Antibody Fv variants against a bacterial DUF4258 domain-containing protein

The target is a bacterial DUF4258 domain-containing protein: MEINEIRQAFTEKRFRYTKHSLEQRINRHISSEEIEQAILNGEIIEDYPSDKYGPSCLVYGKTKEDRSLHIQVAFFPIISIVTVYEPNADRWINNKIRR

The starting Fv, numbered sequentially along each chain: VH: QVQLVQSGAEVKKPGSSVKVSCKASGGTFSKYFISWVRQAPGQGLEYLGYIYPKSGGTNYNEKFKGRVTITADKSTSTAYMELSSLRSEDTAVYYCARQTPEYLTGDDGLDVWGQGTMVTVSS VL: DVVMTQSPLSLPVTLGQPASISCRSSQSSPFDSDETFLNWFQQRPGQSPRRLIYKVSNRASGVPDRFSGSGSGTDFTLKISRVEAEDVGVYYCMQSEHPINTFGQGTKLEIK

Backbone model:
């Protein structure tokens, strides 16, 4: 999956949340606007070709308020947000490289 | 204009393996998911799994307990399904089908099907 | 696994009369969305399956308008407004909402 294909899906509003990722978003106080911002300027930092939700990847991006987000996106059969959180410096170098 | 052409019928003994090929024409192989579905004689359709050729990512029906392996060769636009430790109940017609990611065309589902490959498992 | 249950499994129909096939999913969608990836296929005798309906109610290209789909949640229906001789075959629903697609058992449509 190319990042531009993910961005196009988000621009066209052709994506959905799992019920789990929606709960994470709410509990972590991450708005749908912030996720969209992070996707539109983000980059794929990890690939998960055989995840339990099928092929997926991890996108790193920033919101307009400079908030760093990690967004796991699955592709089958439709673009789906399956996990969202702020990266922790204890686990990530520069929010991109897993320690 | 997209076609999926499968390899020919096979007769196998219990305990052996079979590998069915599925060649795509029309130049869209890496953008689409290739799914495998089987149908035992007189029975319904059973989904085996899929591959996303662009990444090589796969997902399998748990029922087959690691007996199924789906692969793809982008250079030849060919997907393969291998089923090992064959049993008589694996006798079926095996289909490949293209599954369109919704973000490419605004729909999904198994929109192009191969002609089917009969696999007979008998002693 | 998500179980798709079709009813009836056998459907004898008089030519020109309507037909209706039910499909029920054992689980609701794991997604927060108004769209449901529920498909209908037709398999004529001796042929590969053919897609009729996608996303509950959208006809695939080349499918006659006498075929229609409806439903929501876990309950879905395929209707044929006036059955023709060429409609003989087996009809399957399939869900693509969960990571592994699953088919219903099939409904055999026959002319009586």

Every structure and outcome here is computed by a model, and none is measured at the bench.

Step 1 makes two heavy-chain swaps, Tyr52His/Tyr103His. Tyr52 rests on target Phe75, while Tyr103 lies against target Met1 and Ile79 and hydrogen-bonds through its backbone to Arg14. The pair is predicted to destabilize the complex, so the starting design remains the parent, the best variant so far. The model cannot place the variant reliably. Smaller, more polar rings may cover these hydrophobic residues poorly, though neither swap is tested alone.

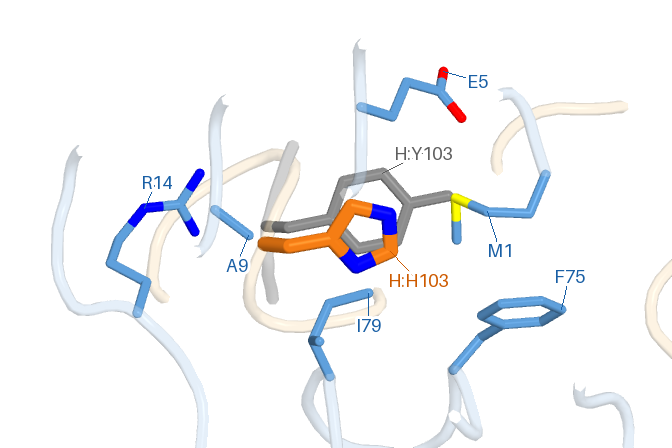
Heavy-chain Tyr103His, with the old side chain gray, the new one orange, and target residues including Met1, Arg14 and Ile79 blue. Each close-up shows one of several predicted models, with close polar atoms joined by dashes; some don't hold up in repeat predictions, and the text doesn't count them.

Step 2 is heavy-chain Glu102Ile in CDR-H3. The glutamate leans on target Ile78 and shares a backbone hydrogen bond with Pro77. The prediction is a strongly destabilized complex, and the swap is dropped. No dependable binding geometry emerges. A beta-branched residue might distort the backbone pairing, or the lost charge might matter.

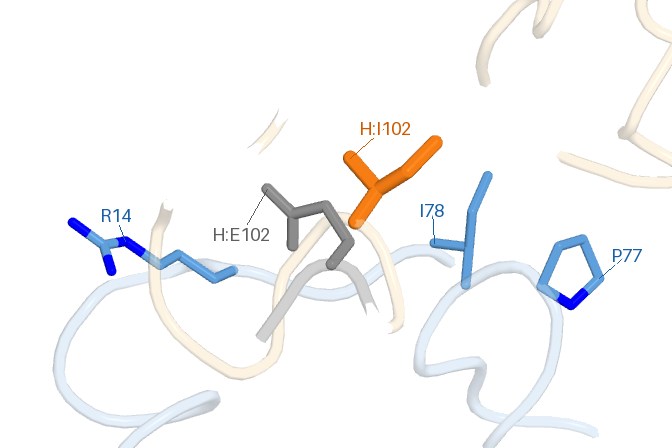
Heavy-chain Glu102Ile beside target Arg14, Pro77 and Ile78.

Step 3 is light-chain Pro30Ile in CDR-L1, where the proline's backbone hydrogen-bonds to that of target Lys19. This is predicted to stabilize the complex, and the variant becomes the parent. Ile30 keeps the bond, and elsewhere heavy-chain Pro101 meets target Phe76. The new side chain gains no contact, so the benefit may come from freeing the loop of proline's constraint.

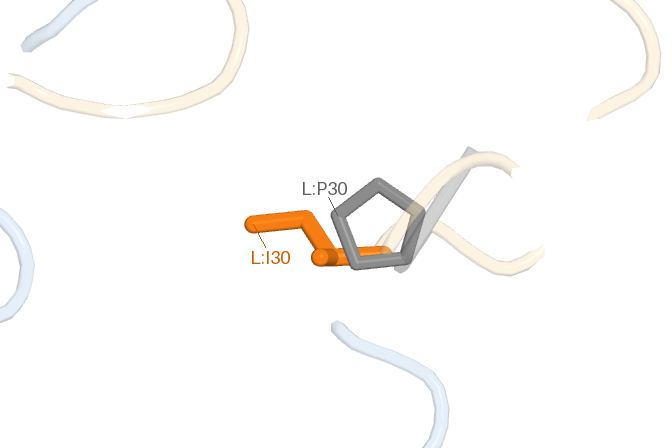
Light-chain Pro30Ile, with no target residue near enough to draw.

Step 4 combines heavy-chain Asp108Gly with light-chain Pro99Val. Asp108 only grazes target Pro77, and Pro99 sits against target Tyr53 and Gly54. Together they are predicted to stabilize the complex, and both are carried forward. Val99 keeps the proline's contacts and adds target Phe76, while Gly108 skims Phe76 and Pro77. Heavy-chain Tyr103 loses its bond to target Arg14. Extra nonpolar contact and removal of a charge beside a hydrophobic patch could both contribute.

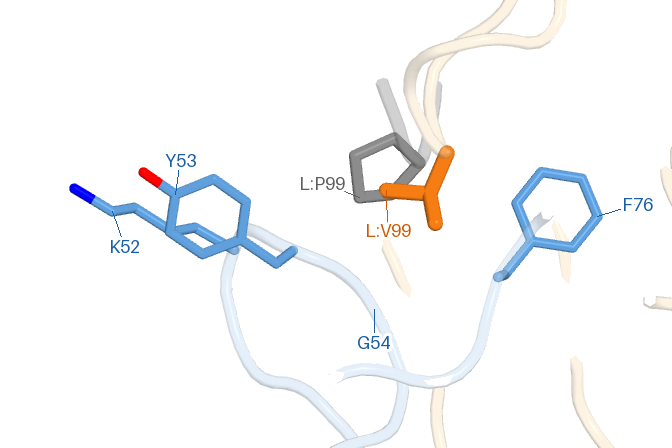
Light-chain Pro99Val among target Lys52, Tyr53, Gly54 and Phe76.

Step 5, heavy-chain Phe33Met, replaces a CDR-H1 ring lying against target Pro55 and Phe76. Predicted stability is about the same, and the parent stays. Met33 reaches both residues, although heavy-chain Tyr103 loses target Phe75 and light-chain Val99 loses Phe76. A flexible hydrophobic side chain seems able to stand in for the ring.

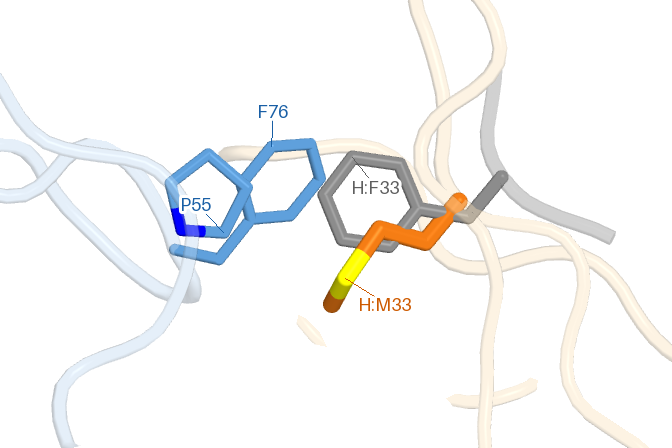
Heavy-chain Phe33Met with target Pro55 and Phe76.

Step 6 is light-chain Phe37Leu/Val99Pro. Phe37 covers target Pro77 and Ile78, and Val99 touches Tyr53, Gly54 and Phe76. The combination is predicted to destabilize the complex and is set aside. Leu37 retains both partners, but Pro99 no longer reaches Phe76. Heavy-chain Tyr50 and Tyr52 gain target Phe76 and Phe75, respectively, without making up the difference. The cost could lie in the smaller residue at 37, the restored proline, or both.

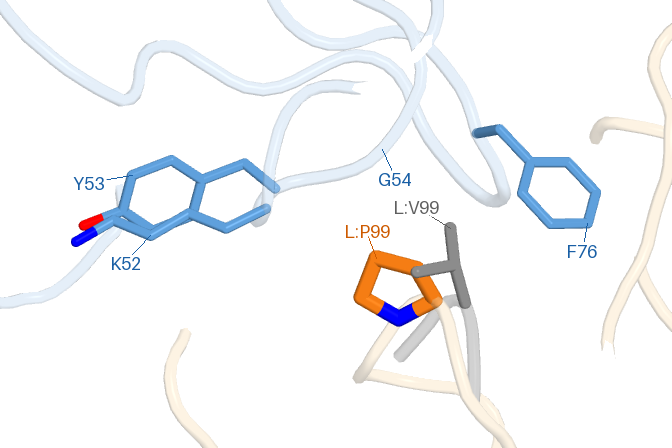
Light-chain Val99Pro near target Lys52, Tyr53, Gly54 and Phe76.

Step 7 is light-chain Ser28Asp, at a serine that just brushes target Lys19. The complex is predicted to be about as stable as before, so Ser28 stays. Asp28 makes no lasting target contact, which suggests that a nearby lysine is not enough to secure a salt bridge.

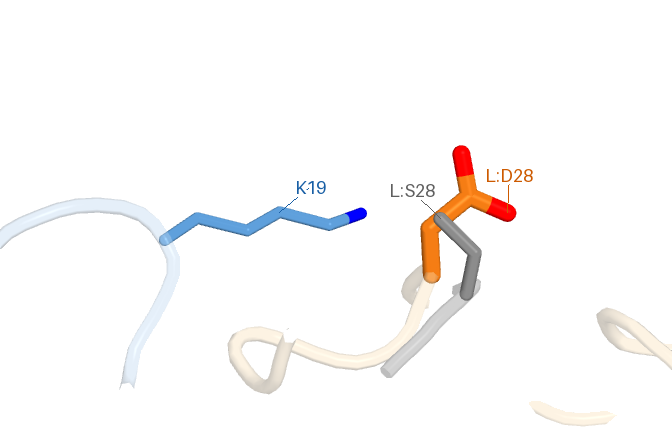
Light-chain Ser28Asp and target Lys19.

Step 8 is heavy-chain Gly57Asn in CDR-H2, where the glycine has only glancing contact with target Pro49 and Ser50. The model predicts destabilization, and glycine is retained. Asn57 hydrogen-bonds to the backbone of Pro49, and heavy-chain Asn59 switches its own bond there from target Asp51. Heavy-chain Thr58 loses its bond to Ser50, and heavy-chain Phe33 leaves target Pro55. The added side chain apparently disturbs more than it supplies.

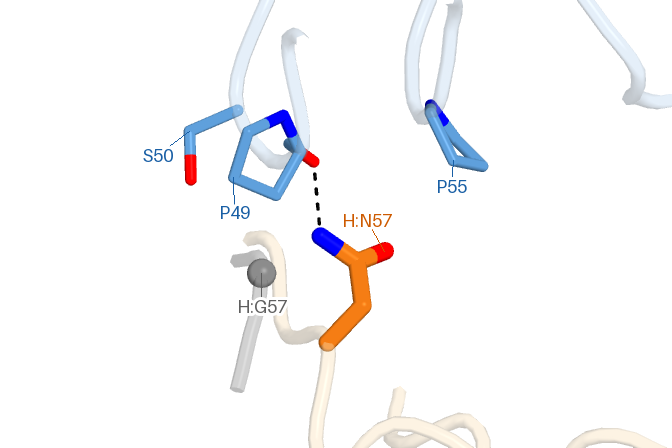
Heavy-chain Gly57Asn beside target Pro49, Ser50 and Pro55.

Step 9 pairs heavy-chain Gln99Leu with light-chain Ser96Ile. Gln99 lies against target Phe76, while Ser96 scarcely reaches Phe76 and Pro77. The swaps are predicted to destabilize the complex strongly, and neither is kept. Both new residues contact Phe76, Ile96 also meets Pro77, and light-chain His98 gains target Tyr53. However, light-chain Phe31 loses target Arg16 and Thr18, and heavy-chain Asn59 loses its bond to Asp51. Reshaping the pocket around Phe76 may shift the target away from these outer contacts.

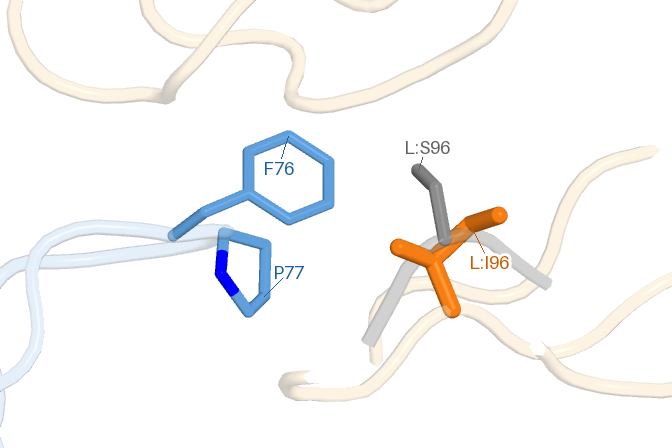
Light-chain Ser96Ile with target Phe76 and Pro77.

Step 10 is light-chain Asn101Trp in CDR-L3, at an asparagine in marginal contact with target Phe76. A large destabilization is predicted, and the parent stands. Trp101 engages Phe76 no better, and light-chain Ser33 loses target Arg16. The indole may be too large for the site, though the contacts alone do not explain so great an effect.

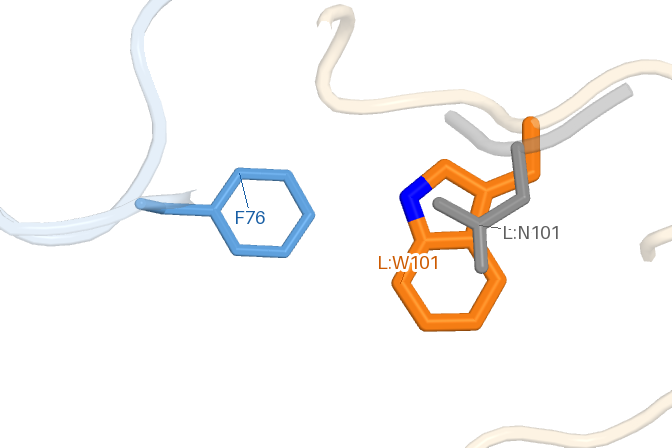
Light-chain Asn101Trp near target Phe76.

Step 11, heavy-chain Tyr50Gly, removes a ring that in this parent only skirts target Pro49, Gly54 and Pro55. It is predicted to destabilize the complex severely and is discarded. Gly50 holds no consistent contact. Heavy-chain Lys54 gains a salt bridge to target Glu5, but heavy-chain Phe33 and Asn59 lose Pro55 and Asp51, and light-chain Ser33 loses Arg16. The tyrosine probably supports the surrounding binding surface even when it touches little itself.

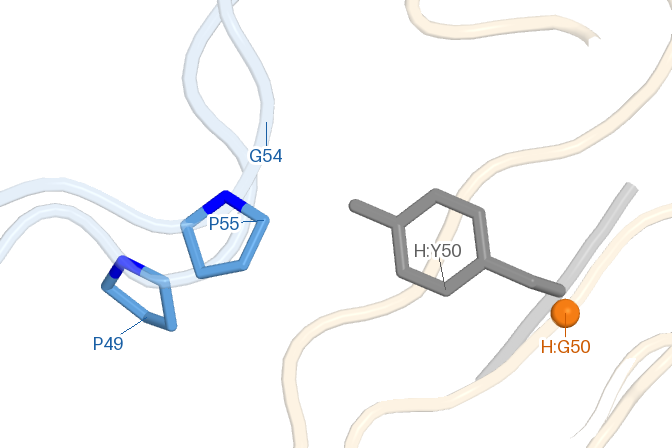
Heavy-chain Tyr50Gly with target Pro49, Gly54 and Pro55.

Step 12 is light-chain Ile30Thr, at the residue whose backbone pairs with target Lys19. The swap is predicted to leave stability essentially unchanged, and Ile30 remains. Thr30 makes the same bond, consistent with a position that works through its backbone and has little need for a hydrophobic side chain.

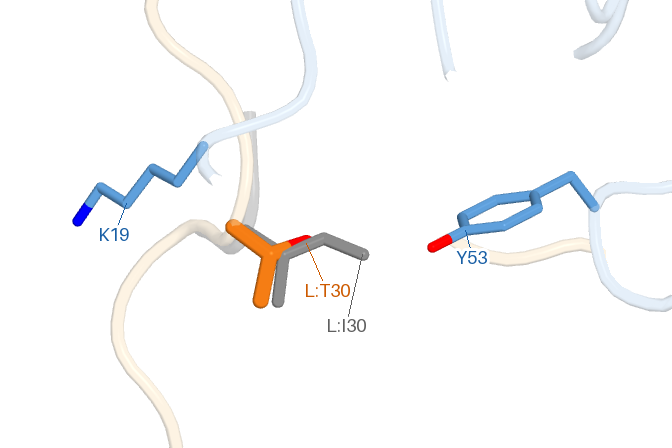
Light-chain Ile30Thr with target Lys19 and Tyr53.

Step 13 is heavy-chain Gly108Phe, at the CDR-H3 glycine that skims target Phe76 and Pro77. It is predicted to stabilize the complex and joins the parent. Phe108 now presses against both residues. Heavy-chain Phe33 and Tyr52 gain target Phe75 and heavy-chain Tyr50 gains Phe76, while heavy-chain Pro101 loses Phe76 and light-chain Val99 loses Gly54. The ring likely fills nonpolar space that neither aspartate nor glycine uses.

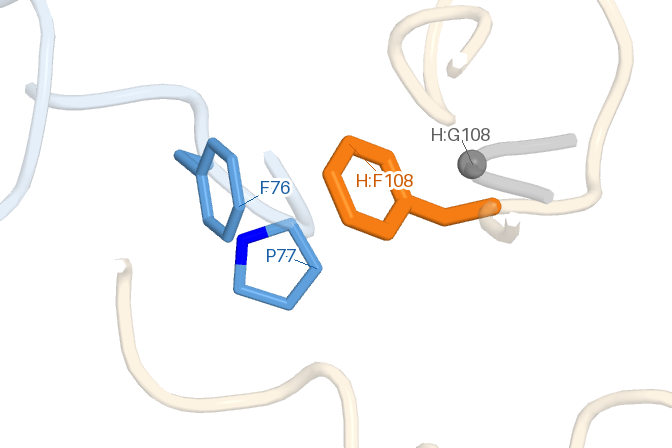
Heavy-chain Gly108Phe beside target Phe76 and Pro77.

Step 14 is heavy-chain Tyr50Ile, with the tyrosine now resting on target Pro55 and Phe76. The complex is predicted to be destabilized, so Tyr50 stays. Ile50 keeps only Phe76, and heavy-chain Phe33, Tyr52 and Pro101 all lose target Phe75. Hydrophobic character alone seems insufficient without the ring's reach and flat face.

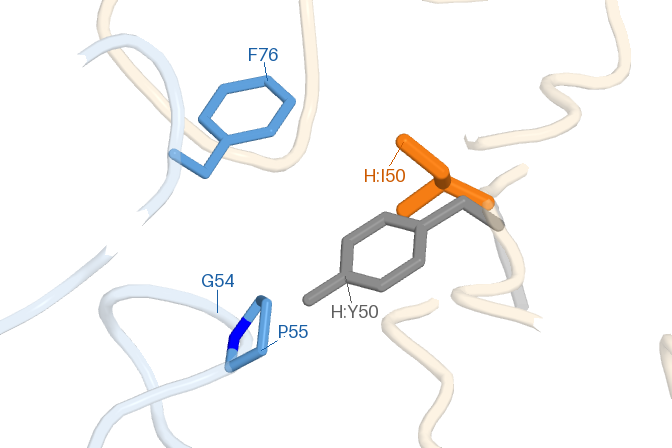
Heavy-chain Tyr50Ile near target Gly54, Pro55 and Phe76.

Step 15, light-chain His98Phe, changes a residue at the fringe of target Phe76. This swap is predicted to destabilize the complex and is not kept. Phe98 remains just as peripheral, and the contacts offer no explanation.

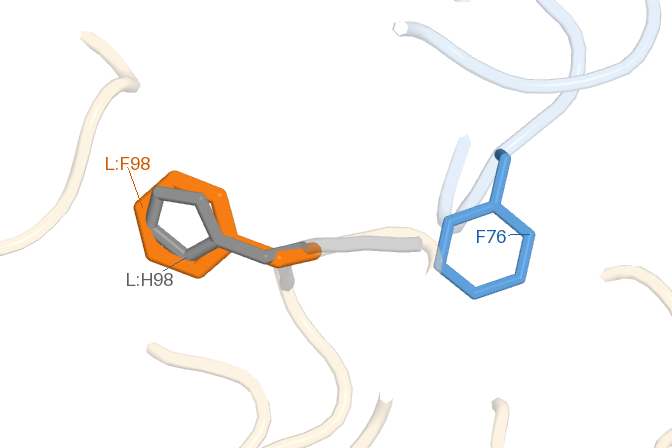
Light-chain His98Phe and target Phe76.

Step 16 is light-chain Ser96Arg, at the serine lightly touching target Phe76 and Pro77. The model predicts strong destabilization, leaving the parent in place. Arg96 lies against Phe76, but heavy-chain Tyr50 loses that residue, and heavy-chain Phe33 and Tyr52 lose target Phe75. A long, charged side chain probably crowds the aromatic cluster. A need for a small residue here would also fit step 9.

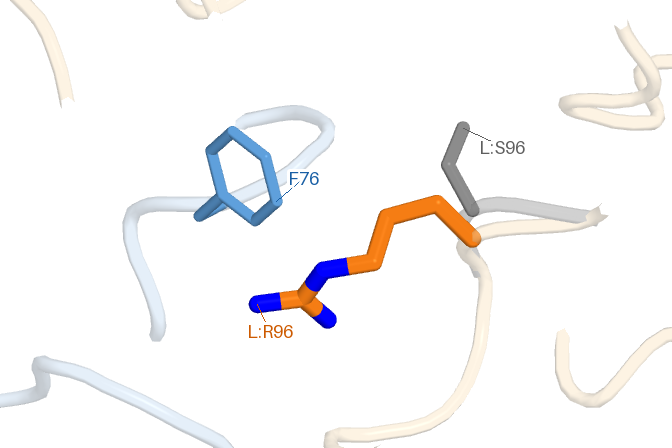
Light-chain Ser96Arg beside target Phe76.

Step 17 is light-chain Phe37Met, replacing the ring over target Pro77 and Ile78. It is predicted to destabilize the complex, and Phe37 is retained. Met37 touches both residues, yet the same three heavy-chain contacts disappear as in step 16. The rigid ring may help hold this target loop against the heavy chain.

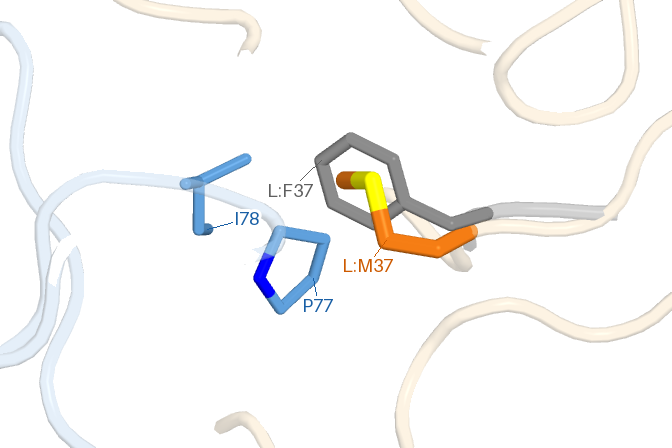
Light-chain Phe37Met with target Pro77 and Ile78.

Step 18 combines heavy-chain Tyr50Asp with light-chain Asp32Glu. Tyr50 contacts target Pro55 and Phe76, while Asp32 touches target Leu22 and pairs backbone to backbone with Tyr17. The swaps are predicted to destabilize the complex greatly, and both are dropped. The modelled arrangement is too uncertain to read contacts from. A charge in place of Tyr50 is a plausible cause, given steps 11 and 14, but the share due to Glu32 is unknown.

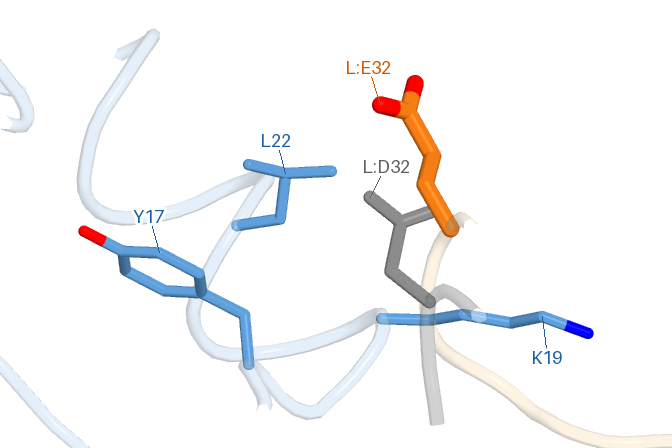
Light-chain Asp32Glu, overlaid on the parent's pose, with target Tyr17, Lys19 and Leu22.

The best design overall comes from step 13. It carries heavy-chain Asp108Phe and light-chain Pro30Ile/Pro99Val, and its confidently modelled complex is predicted to be far more stable than the starting one.

Its sequence is: VH: QVQLVQSGAEVKKPGSSVKVSCKASGGTFSKYFISWVRQAPGQGLEYLGYIYPKSGGTNYNEKFKGRVTITADKSTSTAYMELSSLRSEDTAVYYCARQTPEYLTGDFGLDVWGQGTMVTVSS VL: DVVMTQSPLSLPVTLGQPASISCRSSQSSIFDSDETFLNWFQQRPGQSPRRLIYKVSNRASGVPDRFSGSGSGTDFTLKISRVEAEDVGVYYCMQSEHVINTFGQGTKLEIK

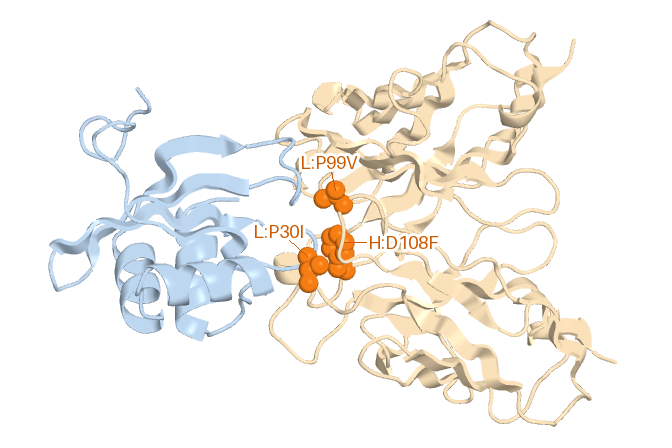
The whole final complex, with the target pale blue, the binder pale orange, and side chains that differ from the start as orange spheres.

The predictions favor a binder that surrounds the target's hydrophobic loop from Phe75 to Ile79, along with nearby Pro55, with aromatic and other nonpolar side chains. Rings are preferred at heavy-chain 50 and 108 and light-chain 37, while heavy-chain 33 also accepts methionine. Tyrosines at heavy-chain 52 and 103 and valine at light-chain 99 are favored too, though only paired swaps support them.

Around that core, the models favor keeping the backbone hydrogen bonds from heavy-chain Glu102 to target Pro77 and from light-chain 30 and 32 to target Lys19 and Tyr17. Isoleucine or threonine suits light-chain 30 better than proline, and glycine at heavy-chain 57 appears to preserve the neighboring bonds to target Ser50 and Asp51.

The predictions argue against bulky residues at light-chain 96 and 101, phenylalanine at light-chain 98, isoleucine at heavy-chain 102, and removal of the ring at heavy-chain 50. Added bulk near target Phe76 is favored where there seems to be room for it, as at heavy-chain 108.